User: What chemical problem does this site on the CARDB domain-containing protein from Archaeoglobus veneficus pose for an antibody Fv?

Target: MENLQLIAESIRFSNPVPSPGEKVRIEAKISNADEEPCSFVAVFYWAPEIIMSPQQAAMYATPEYEIHRQDVELRGRESISISFEWEAKEGFKCVFFYAK

Starting Fv: VH: QVQLVESGGGLVKPGGSLRLSCVSSGFSSTILAFSWVRQAPGGGLEWVANIFLSQPYPYYVDSVKGRFTSSRDNTKNSLFLQLNSLRAEDTGIYYCTRETIDESNWGQGTLVTVSS VL: DVVLTQSPLSLPVILGQPASISCRSSQSLLDKDGDNFLNWFQQRPGQSPRRLIYKASNRDSGVPERFSGSGSGTDFTLEISRVEAEDVGIYYCMQERHFPATFGQGTKVEIK

Model: The site spans strands, loops and a short helix, mixing greasy side chains with backbone groups that need hydrogen-bond partners. A binder must cover the former while satisfying the latter. All structures and binding outcomes here are a model's predictions, not measurements.

Numbering is sequential along each chain. HC and LC mark the binder's heavy and light chains, and unmarked residues are the target's. Each variant is compared with the parent, the best design so far.

User: What does HC Thr30Asn + HC Ile31Leu + HC Gln55Ala do?

Model: It is expected to help and becomes the parent. In CDR-H1, HC Thr30 touched Leu4, whereas asparagine makes a backbone hydrogen bond there, meets Tyr98 and bonds to Ala99's backbone. HC Leu31 keeps Pro54 and Tyr98. In CDR-H2, HC Ala55 trades a bond to Ile51's backbone for contact with Phe96. No swap can be credited alone.

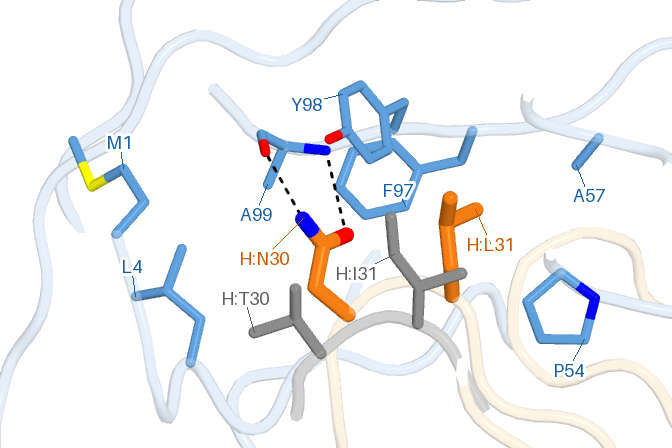
HC Thr30Asn + HC Ile31Leu near Leu4, Pro54, Tyr98 and Ala99, with old side chains gray, new ones orange and target residues blue. In every panel, a dashed line is a polar contact in that particular model; the discussion ignores those that don't recur across predictions.

User: And HC Ala33Ile + LC Lys32Arg?

Model: This variant is more likely to bind, by the model, and both swaps carry forward. Isoleucine rests against Met52, Ser53 and Pro54, which alanine only grazed, plausibly filling a gap. In CDR-L1, arginine keeps the bond to Met59's backbone and exchanges nonpolar contact with Met59 and Tyr60 for a Glu64 salt bridge and a Tyr65 hydrogen bond.

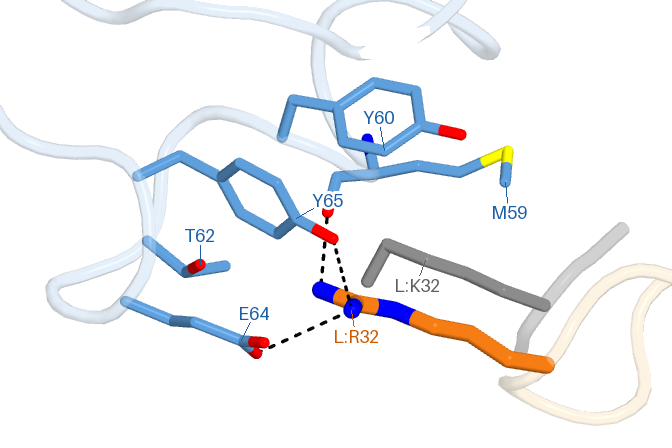
LC Lys32Arg beside Met59, Tyr60, Glu64 and Tyr65.

User: How about HC Ser54Val + HC Tyr57Phe + LC Phe37Gly?

Model: These are expected to hurt, so the parent stays. HC position 54 loses its backbone bond with Phe97, perhaps because branched valine fits poorly. HC position 57 leaves Phe13, and glycine removes the LC ring that covered Gln55, Gln56 and Met59 on the helix.

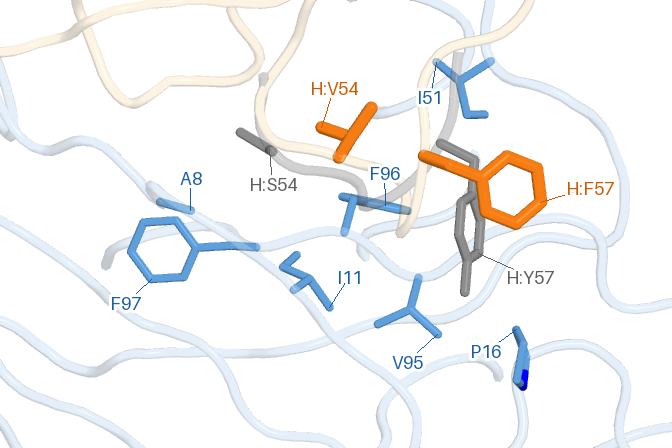
HC Ser54Val + HC Tyr57Phe near Ile11, Pro16, Phe96 and Phe97.

User: What about HC Ser29Trp + LC Arg32Ile + LC Tyr54Asn?

Model: By the model, this is less likely to bind. Tryptophan only skims Leu4 and Leu6, much as serine did. Isoleucine cannot replace arginine's polar links to Met59, Glu64 and Tyr65, and the LC framework swap loses a faint touch on Gln55.

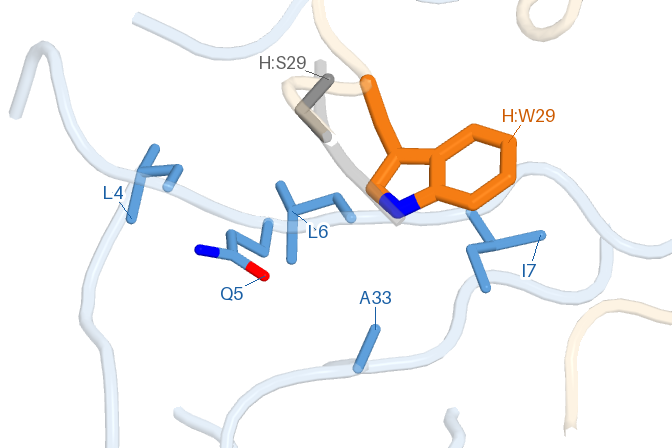
HC Ser29Trp near Leu4, Gln5 and Leu6.

User: And HC Ser54Ala + LC Arg32Lys + LC Glu96Gln?

Model: The combination is expected to help, making it the new parent. HC Ala54 keeps the backbone bond with Phe97 and also nestles against that residue, so serine's hydroxyl seems unnecessary. Lysine returns to Met59 and Tyr60, giving up the salt bridge. In CDR-L3, glutamine touches Ser53 as glutamate did, without the charge.

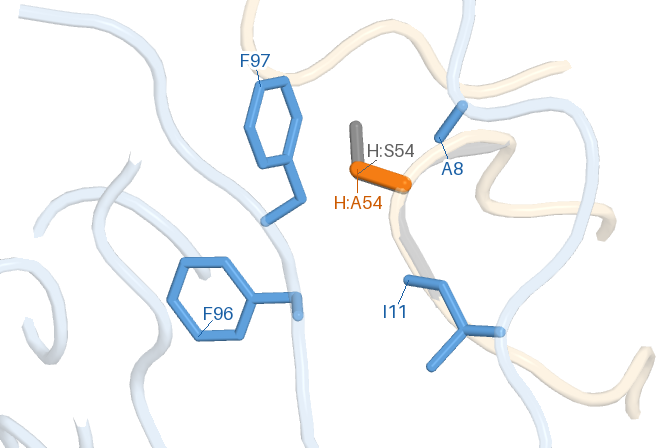
HC Ser54Ala beside Ala8, Phe96 and Phe97.

User: What comes of HC Ser28Thr + HC Pro56Ala + LC Ala101Pro?

Model: Little change is expected, and the parent stands. Threonine retains serine's hydrogen bond to Gln5 and adds Ile7. HC position 56 shifts from Ile11 and Phe13 to Ser10, while LC Pro101 meets Met52 more fully. Gains and losses may cancel.

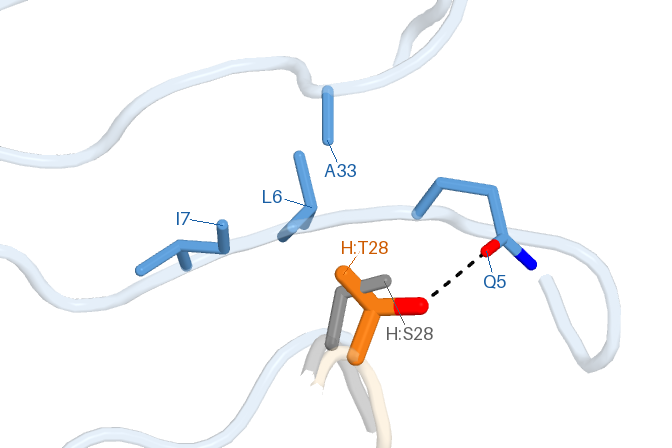
HC Ser28Thr beside Gln5, Leu6 and Ile7.

User: How does HC Phe52Ile + HC Ile101Tyr + LC Phe99Leu fare?

Model: It is much less likely to bind, by the model. HC Phe52 bridged Ile51, Ala57 and Phe96, but isoleucine reaches only Ile51. In CDR-H3, tyrosine keeps Pro54 and the bond to Gln55, and LC Leu99 keeps Ile50 and Met52. That suggests the missing HC ring matters most.

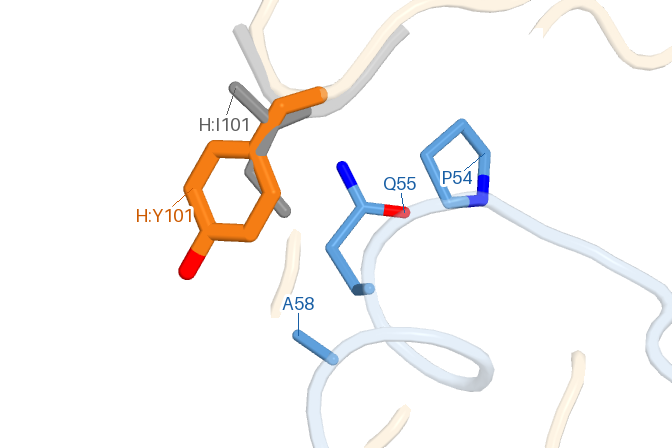
HC Ile101Tyr near Pro54, Gln55 and Ala58.

User: And HC Ser28Val + HC Ala55Phe + HC Tyr57Leu?

Model: Together they are expected to hurt badly. Valine lacks the hydroxyl for Gln5. Phenylalanine gains Ile11, Phe13, Pro16 and a backbone bond with Val95, but leucine loses tyrosine's hold on Phe13 and Pro16, and HC Ala54 parts from Phe97. The added bulk may displace the loop.

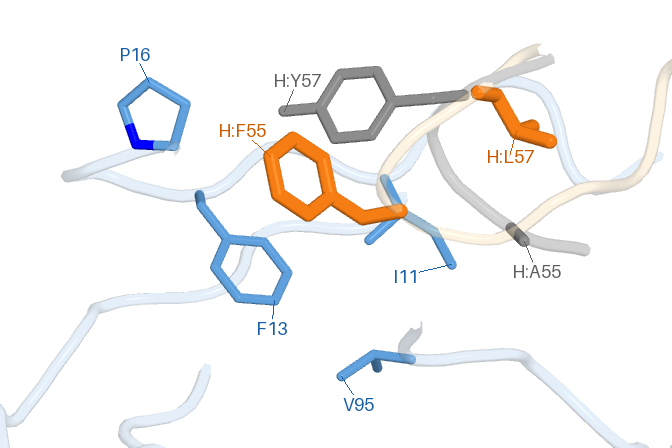
HC Ala55Phe + HC Tyr57Leu near Ile11, Phe13, Pro16 and Val95, with the old binder laid onto the new pose.

User: What about HC Phe52Asn + HC Pro56Ala?

Model: Binding is far less likely, by the model. Small, polar asparagine scarcely reaches Ile51 and abandons Ala57 and Phe96. Alanine keeps Ile11 but loses Phe13. Since HC Pro56Ala appeared earlier in a neutral variant, the lost ring is the likelier cause.

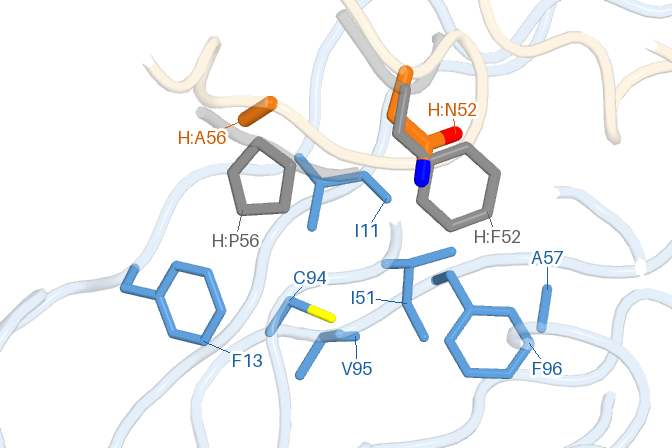
HC Phe52Asn + HC Pro56Ala near Ile11, Phe13, Ile51, Ala57 and Phe96.

User: And HC Tyr57Val + LC Asp31Trp + LC Ala101Gln?

Model: This set is expected to hurt. Tryptophan adds Tyr60 to aspartate's Met59 contact, and glutamine settles against Met52. However, short valine misses Phe13 and Pro16, and HC Ser28 loses its bond to Gln5, which may outweigh those gains.

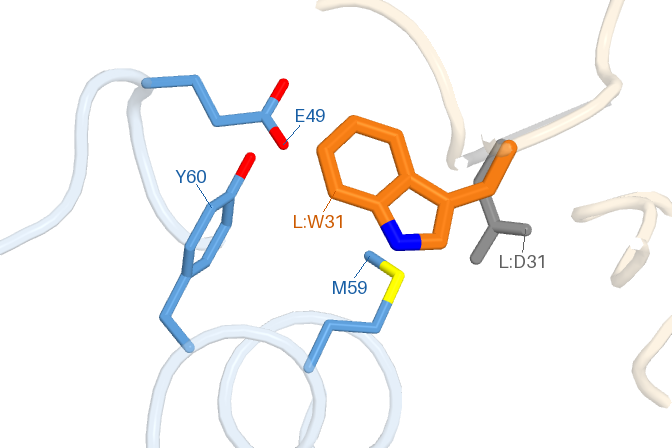
LC Asp31Trp beside Met59 and Tyr60.

User: What does HC Ser28Thr + HC Pro56Ala do as a pair?

Model: It is about as likely to bind as the parent, by the model. Threonine again bonds to Gln5 and reaches Ile7, while alanine moves to Ser10. The earlier LC Ala101Pro therefore seems to contribute little.

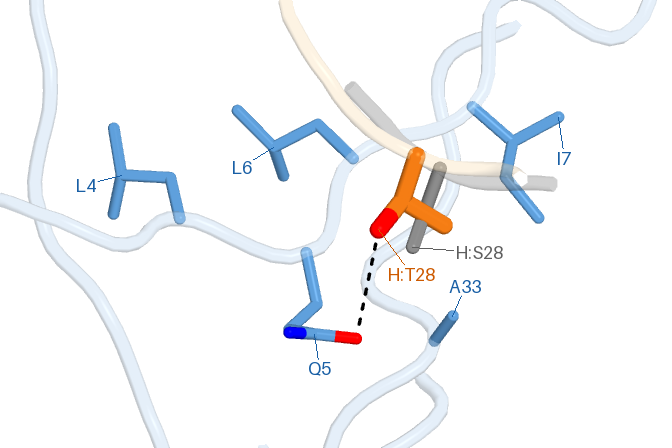
HC Ser28Thr near Leu4, Gln5, Leu6 and Ile7.

User: How about HC Phe52Ile + HC Pro56Gly + HC Tyr57Gly?

Model: These swaps are expected to hurt greatly. Isoleucine again reaches only Ile51, and the glycines give up Ile11, Phe13 and Pro16. CDR-H2 loses much of its nonpolar surface and probably some rigidity.

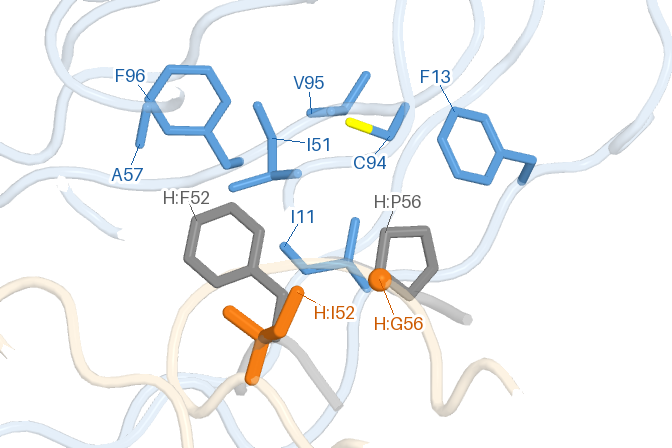
HC Phe52Ile + HC Pro56Gly near Ile11, Phe13, Ile51 and Phe96.

User: And HC Asn30Asp + HC Ile33Val + LC Phe37Leu?

Model: The model makes this variant much less likely to bind. Aspartate loses Tyr98 and Ala99, possibly because its side chain cannot donate a hydrogen bond as asparagine's can. Valine still covers Ser53 and Pro54 and adds Met52. Leucine retains Gln55 but loses Gln56 and Met59.

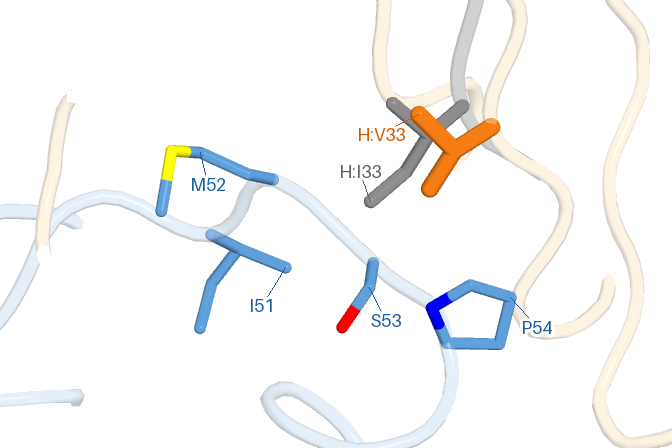
HC Ile33Val beside Met52, Ser53 and Pro54.

User: What about HC Phe27Trp + HC Leu53Glu + HC Glu99Ala?

Model: They are expected to hurt, though their own contacts do not explain why. Tryptophan meets Ile7 more fully, HC position 53 still only brushes Ala8, and alanine keeps Pro54. Elsewhere, framework HC Arg72 loses its bond to Ala8's backbone.

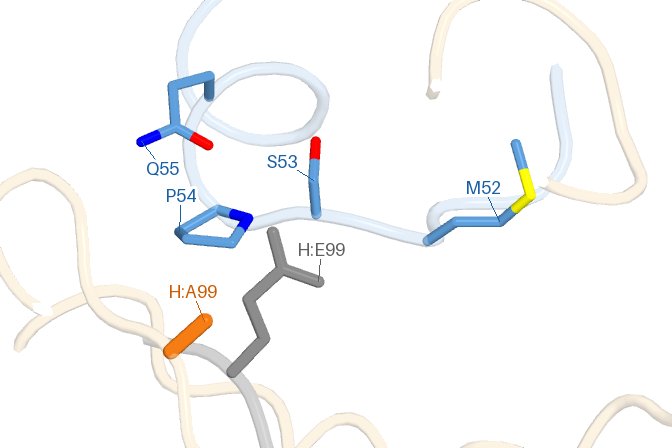
HC Glu99Ala near Ser53, Pro54 and Gln55.

User: And HC Pro56Gly + LC Asp31Thr?

Model: This pair is far less likely to bind, by the model. Glycine loses Ile11 and Phe13, and threonine only grazes Met59, which aspartate lay against. CDR-H1 also loses its bonds to Gln5 and Ala99, so a more flexible CDR-H2 may unsettle its neighbor.

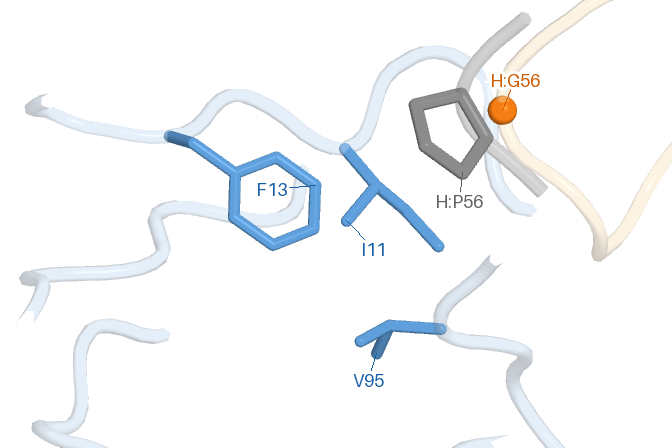
HC Pro56Gly near Ile11, Phe13 and Val95.

User: Which design comes out best?

Model: The one carrying HC Thr30Asn + HC Ile31Leu + HC Ala33Ile + HC Ser54Ala + HC Gln55Ala + LC Glu96Gln, with LC Lys32 restored. By the model, it is far more likely to bind than the starting Fv, and its interface is confidently predicted.

Final Fv: VH: QVQLVESGGGLVKPGGSLRLSCVSSGFSSNLLIFSWVRQAPGGGLEWVANIFLAAPYPYYVDSVKGRFTSSRDNTKNSLFLQLNSLRAEDTGIYYCTRETIDESNWGQGTLVTVSS VL: DVVLTQSPLSLPVILGQPASISCRSSQSLLDKDGDNFLNWFQQRPGQSPRRLIYKASNRDSGVPERFSGSGSGTDFTLEISRVEAEDVGIYYCMQQRHFPATFGQGTKVEIK

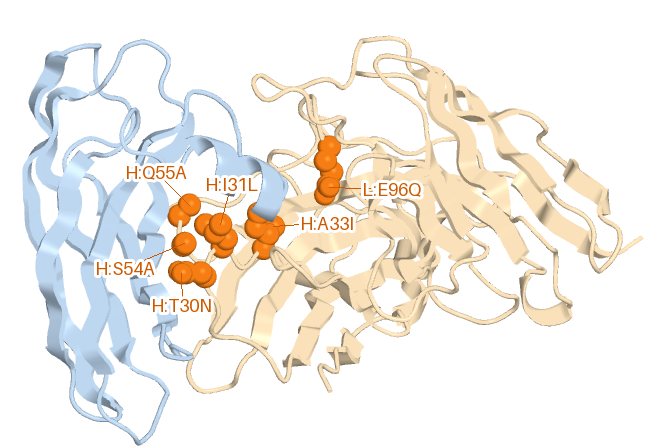
The whole final complex, with the target pale blue, the binder pale orange and side chains that differ from the start as orange spheres.

User: What does this target want from a binder?

Model: The predictions favor nonpolar cover anchored by hydrogen bonds, though grouped swaps leave individual roles inferred. They favor aromatic rings at HC Phe52 for Ile51, Ala57 and Phe96, at HC Tyr57 for Phe13 and Pro16, and at LC Phe37 for the helix. Aliphatic HC Leu31 and HC Ile33 suit Pro54.

Among polar contacts, they favor a hydroxyl at HC position 28 for Gln5, an amide at HC position 30 for Ala99, and lysine or arginine at LC position 32 for Met59's backbone. Small residues at HC positions 54 and 55 appear to preserve backbone pairing with Phe97. The predictions argue against bulk there, glycine at HC position 56, aspartate at HC position 30, and shrinking those aromatic side chains.